Designing a minibinder against a putative tRNA methyltransferase

This site posed a problem of mixed chemistry: greasy leucines and a tryptophan lay among charged arginines, so a partner had to cover nonpolar surface without burying unpaired charges. The target was a putative tRNA (cytidine(34)-2'-O)-methyltransferase from the PVC group, and the binder was a helical protein of 64 residues.

Target sequence: MNVSLVLVHPEIPHNTGAIGRVCVALDMRLHLIQPLGFNLRDRHLRRAGLDYWEHLDLTLHRSWEQFLETEQPSALCMVSSKGTRSCYDYHFKPGTHIVLGSESGGFPEPLYTTYAGQLVNIPMPGPHARCLNLATAAAIVAYEAFRQLARPNNLEESTA

Starting binder: NDKREFDRRYNKTFRKMLYLLSLLEELEDFFEKKGDKEDAKIVRKIVEELDKAIEKFEELFNAQ

Predicted complex (target, then binder):
């Protein structure tokens, strides 16, 4: 499955570590867009993903613009409560990059403007719902992508 | 071009350095659990030196 997770300005090392564990479980690449709210030498980050750390395909980028230049993503799924399309209605393709913002502020304002048509929400019908934890949001969308792309037609084509 | 090649090499090396740091921290914990305080102190110093080296490597990346 050719899907990647991208964290724009992540702030909490434990969340990034938990997301790294999800990436290893799903064989997804993880991209981090500077600035980070922690250093990658922080042992809380490594302890959160210790069993899987050696297998994590992690790439650090100096900026969003550098990420675009280097990776040239074919599709961007921008996860935000401001999106009107549900992640369950989004059509995931190989080459999709699932993008999440910072814990405290989401995306920088220019990204909301530039990518308005690519914002995707996670439905929260509860009457007292608040923002989801970043790692929880990442896992929900990553596993929906996995569910779509690992459909029997996609998995059975050549082997069984 | 050269910047992309440096970034590729940097990210590959950096990931391995972080993993090595984690292995050394596990070794420190091993000696602490055994009560081998002198050996744990030696490993802790190695961890501190590697941490400083990684920090310098990060400075190189951010300067590019």

All structures and effects on binding here were computed, not measured. Each mutant was built on and compared with the template, the best design up to that point.

In the L18->F/E58->Q mutant, predicted binding was weaker than in the template. Binder L18 had nestled against target L40, R41 and W53, while E58 formed a salt bridge with target R41. A bulkier ring or the lost charge could have been responsible, but the mutant could not be placed reliably enough to tell.

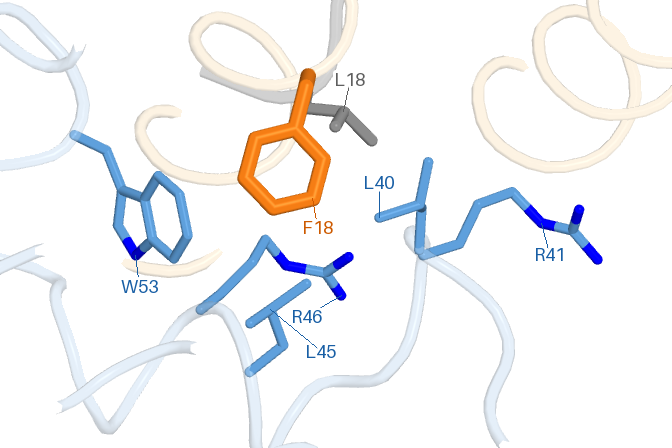
L18->F near target L40, R41 and W53, with the old side chain gray, the new one orange and target residues blue. In every panel, a dashed line is a polar contact in that particular model; only those that persist from model to model count as bonds in the text.

N11->M/F14->M was a predicted loss. Methionine 11 lay against target L58 and T59 but lacked asparagine's hydrogen bond to the target L60 backbone, and methionine 14 only grazed target L40, which the phenylalanine had covered. Binder R15 also lost its salt bridge with target D57. Either substitution could have loosened this stretch.

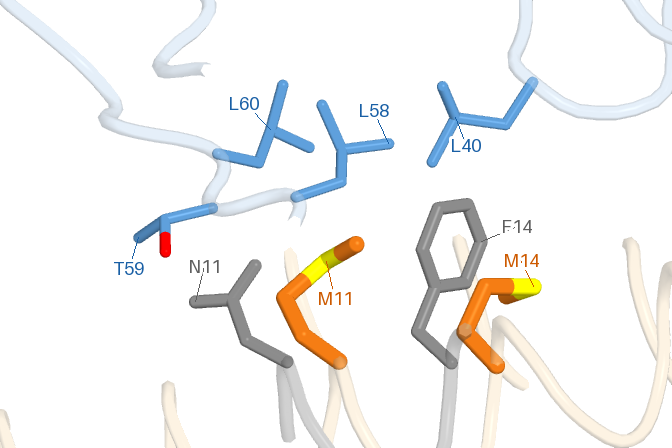
N11->M/F14->M near target L40, L58, T59 and L60.

R4->I/I54->T left modelled binding about unchanged, so the template stayed. Binder position 4 only brushed target E69 with either side chain, and threonine 54 rested on target R41 as isoleucine had, suggesting some latitude at both positions.

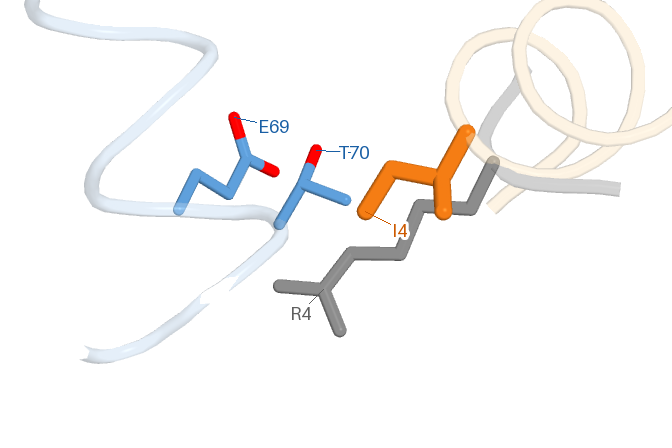
R4->I near target E69 and T70.

With S22->M/E25->D, the target was predicted to find the binder a tighter partner, and this mutant became the template. Serine 22 had hardly reached target R46, L50 and W53, whereas methionine's long, flexible, nonpolar side chain settled against all three, plausibly filling a gap. Aspartate 25 gave up contact with target R43 but kept the salt bridge to R46. Either change, or both, could have supplied the gain.

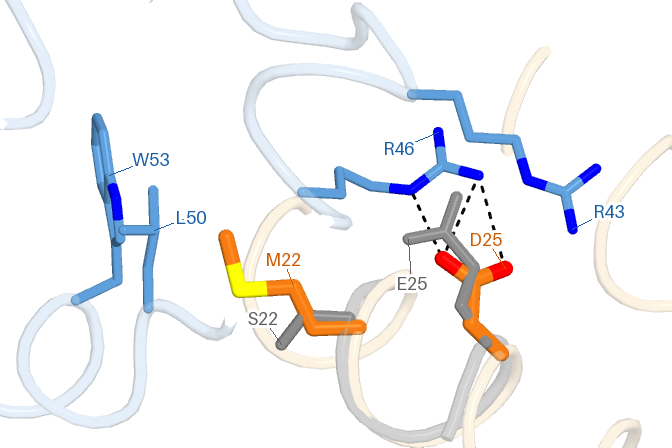
S22->M/E25->D near target R43, R46, L50 and W53.

Grafting D7->E/E58->D onto the template loosened its computed grip. Glutamate 7 kept a hydrogen bond to target Q66 but lost the salt bridge with target R62. Aspartate 58 still paired with target R41, although binder N62 lost its hydrogen bond to target Q34. Both charges were conserved, so side-chain reach probably mattered.

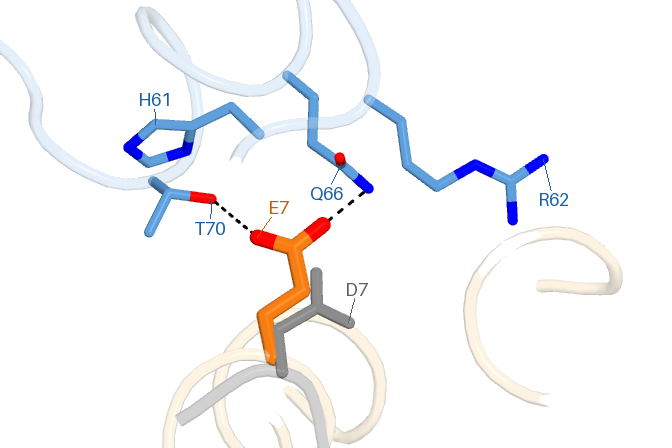
D7->E near target R62 and Q66.

E26->D was a predicted improvement and was carried forward. In the template, glutamate 26 had no lasting contact, whereas aspartate sat against target L50, and binder M22 now also reached target G49. The shorter acid may have let the helix seat more closely here, although binder L21 lost contact with target R41.

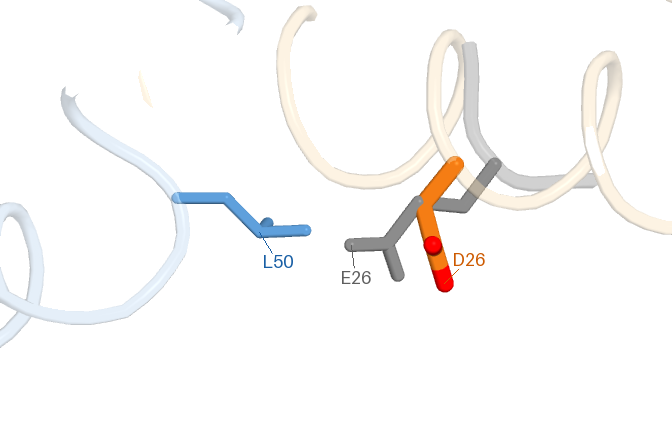
E26->D beside target L50.

In the Y10->W/I54->V mutant, modelled binding was stronger, and both substitutions joined the template. Tyrosine 10 had made no consistent contact, but tryptophan's larger ring lay on target L60. Valine 54 maintained the packing on target R41. The added nonpolar contact was the likelier explanation, though neither substitution was tested alone.

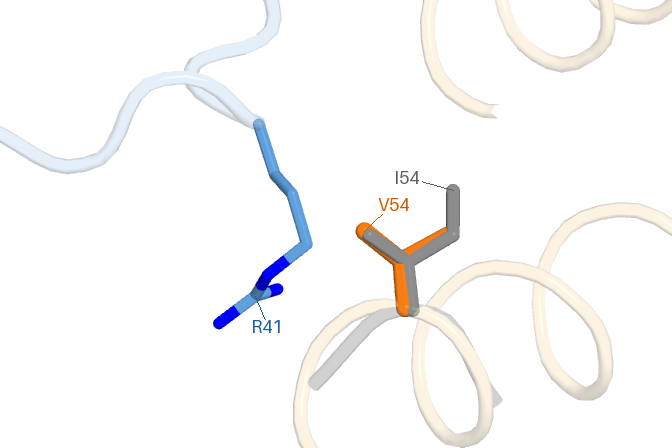
I54->V beside target R41.

L23->F came out as a predicted loss. Leucine had only skimmed target L50, and phenylalanine only skimmed target E54. Meanwhile, binder Y19 lost its hydrogen bond to target E54, and the binder R15 backbone lost its bond to target W53. The ring seemed to disturb its neighbours while adding little.

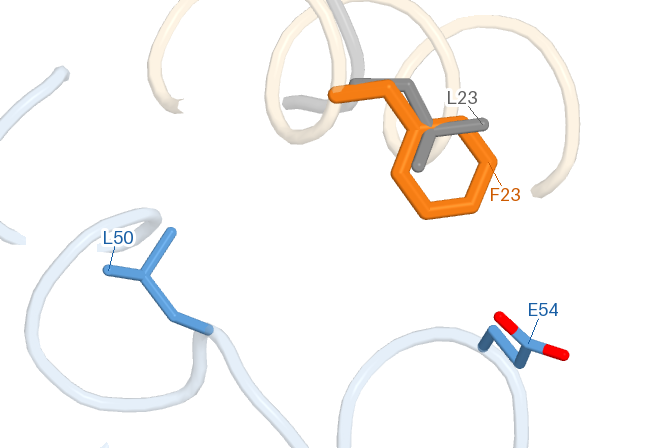
L23->F near target L50 and E54.

W10->Y/M22->S greatly weakened predicted binding. Restoring these starting residues removed the packing on target L60 and left only glancing contact with target R46, L50 and W53. The result supported the value of the two large nonpolar side chains together, without dividing the credit.

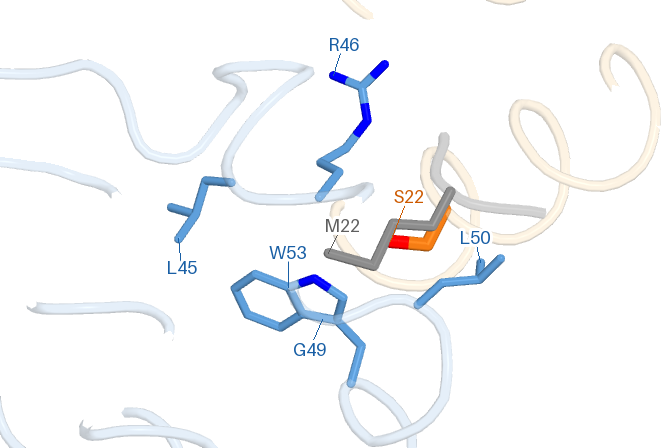
M22->S near target R46, G49, L50 and W53.

With R15->K/F61->A, the binder was expected to be a looser partner. Lysine 15 lost arginine's salt bridge with target D57 and its hydrogen bond to the target L58 backbone, turning instead to target W53 and L56. Alanine 61 was too small to replace phenylalanine's packing on target L60 and R62, and the backbone hydrogen bond to R62 vanished too. Either loss was a plausible cause.

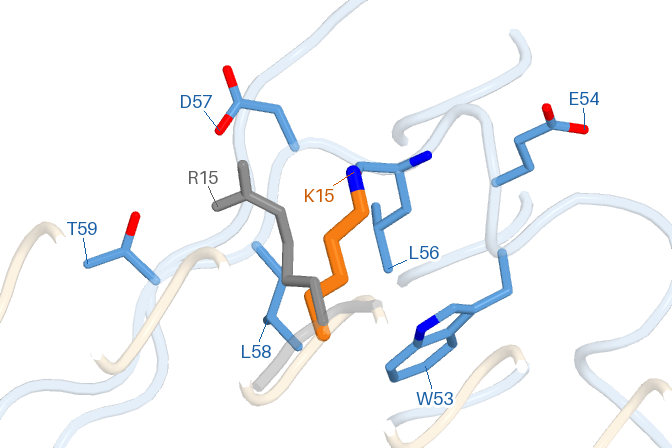
R15->K near target W53, L56, D57 and L58.

Adding K3->D/E55->Q left the computed grip much the same, and the template was kept. Aspartate 3 removed a positive charge near target R62 but found no partner. Glutamine 55 lay on target R41 without the former salt bridge. The effects were either small or offsetting.

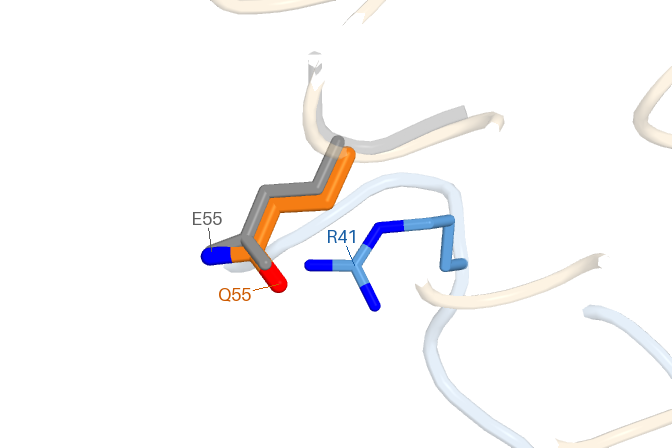
E55->Q beside target R41.

R15->S brought no clear predicted change and was not adopted. Serine gave up the salt bridge with target D57 and the contacts with target L58, while hydrogen bonding to target W53. An arginine that looked central was thus replaceable. This hinted that F61->A had caused the earlier loss, although lysine need not behave like serine.

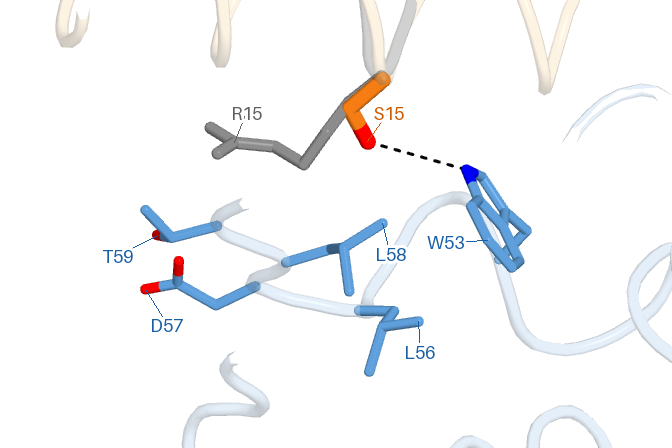
R15->S near target W53, D57 and L58.

In the D25->E mutant, predicted binding was weaker. Glutamate kept the salt bridge with target R46 and even added packing against it, so the contacts did not explain the loss. This single reversal nevertheless showed a preference for the shorter acid, which has less flexibility to give up on binding.

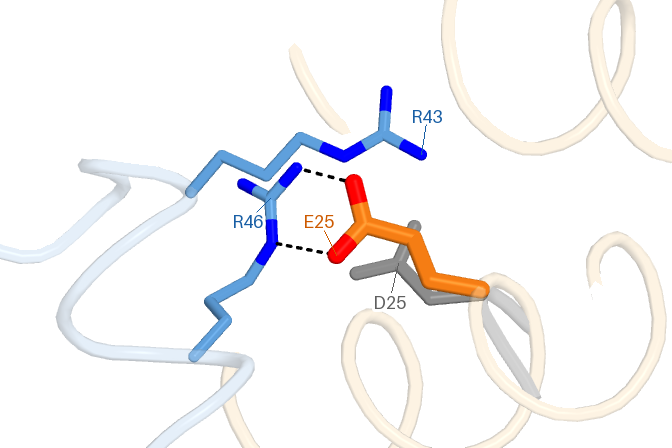
D25->E near target R43 and R46.

N11->Y/E58->N was a large predicted loss. It removed both the asparagine that bonded to the target L60 backbone and the charge facing target R41. No dependable bound arrangement emerged, so crowding by the tyrosine remained only a possibility.

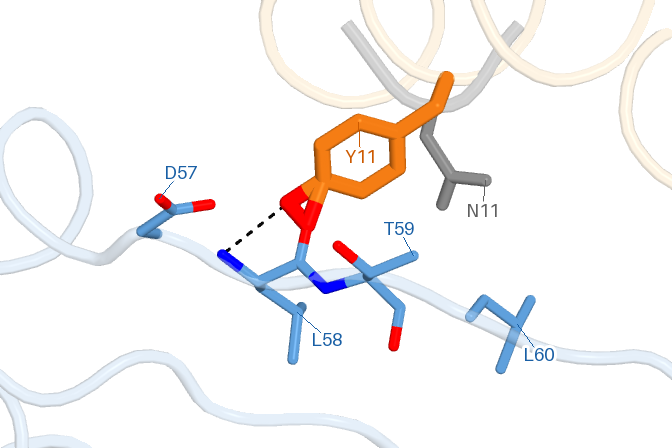
N11->Y near target L58, T59 and L60.

D2->A/E55->Q left modelled binding essentially unchanged and was set aside. Binder position 2 had no regular contact in either form, and glutamine 55 again kept its packing on target R41. This second neutral result suggested that the salt bridge from E55 was dispensable.

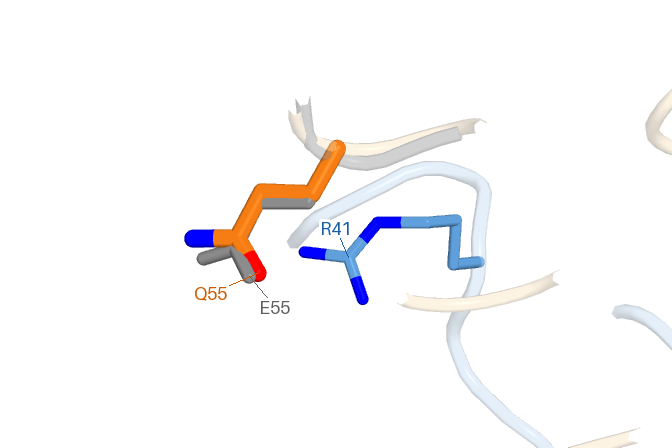
E55->Q next to target R41.

With L21->M/D51->Y, the binder was predicted to be about as good a partner as the template, which stayed. Methionine 21 took over leucine's packing on target R46. Tyrosine 51 lay against target R41 but gave up aspartate's salt bridges with R41 and R46, perhaps because other binder acids already served both arginines.

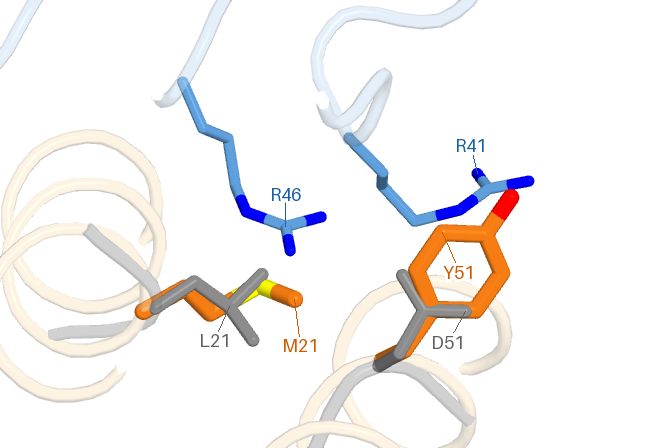
L21->M/D51->Y near target R41 and R46.

Introducing D51->I alone also left the computed grip about the same, and it was not kept. Isoleucine scarcely reached target R41 or R46, while binder E58 gained packing on R41. Position 51 evidently needed neither its charge nor close contact in this setting.

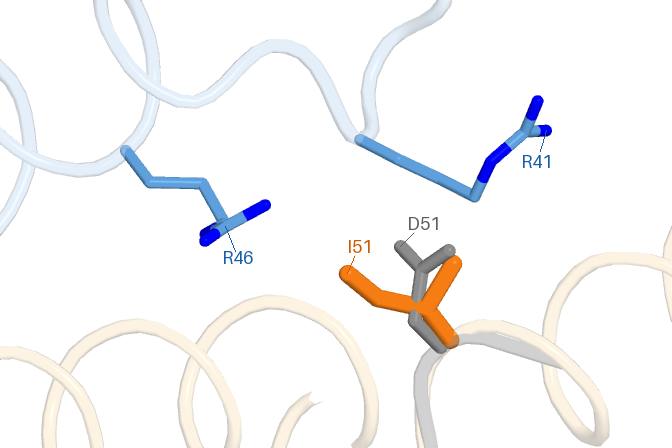
D51->I near target R41 and R46.

N11->Y/E58->Y was a large predicted regression. The template's hydrogen bond to the target L60 backbone and its E58 salt bridge with target R41 both depended on the replaced side chains, and the mutant had no trustworthy placement. Every mutant altering binder position 11 or 58 had fared worse, but each carried a second substitution, so individual blame stayed uncertain.

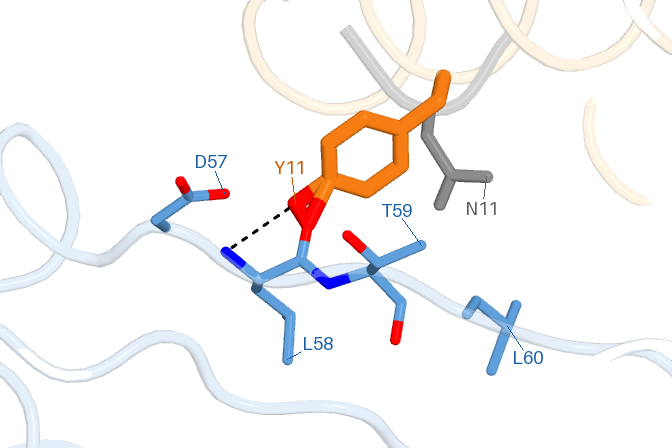
N11->Y near target D57, L58, T59 and L60.

The best design overall carried Y10->W/S22->M/E25->D/E26->D/I54->V. Its predicted binding was far better than that of the start, and its interface was modelled with confidence.

Final binder: NDKREFDRRWNKTFRKMLYLLMLLDDLEDFFEKKGDKEDAKIVRKIVEELDKAVEKFEELFNAQ

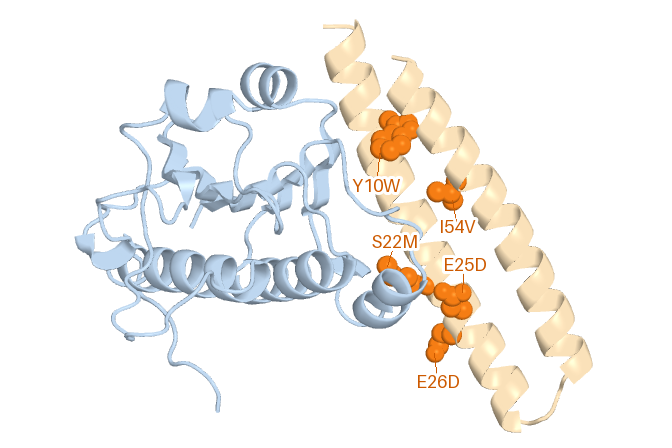
The final complex, with the target pale blue, the binder pale orange and side chains that differ from the start as orange spheres.

The predictions favored large nonpolar side chains over the target's greasy patches: binder M22 across target R46, G49, L50 and W53, and binder W10 on target L60. They favored short acids at binder positions 25 and 26, facing target R46 and L50 respectively, and these were the preferences best supported by single substitutions.

On evidence from paired substitutions, they also favored keeping binder F14 and L18 on target L40, F61 on target L60 and R62, N11 bonded to the target L60 backbone, and the acids D7 and E58 paired with target R62 and R41. Binder positions 2, 3, 4, 15, 21, 51, 54 and 55 tolerated at least one replacement, so a visible salt bridge was not always a necessary one. The changes to avoid were an aromatic ring at binder position 23, longer acids at 25 and 26, shrinking 10 and 22 together, and replacing N11 and E58 together.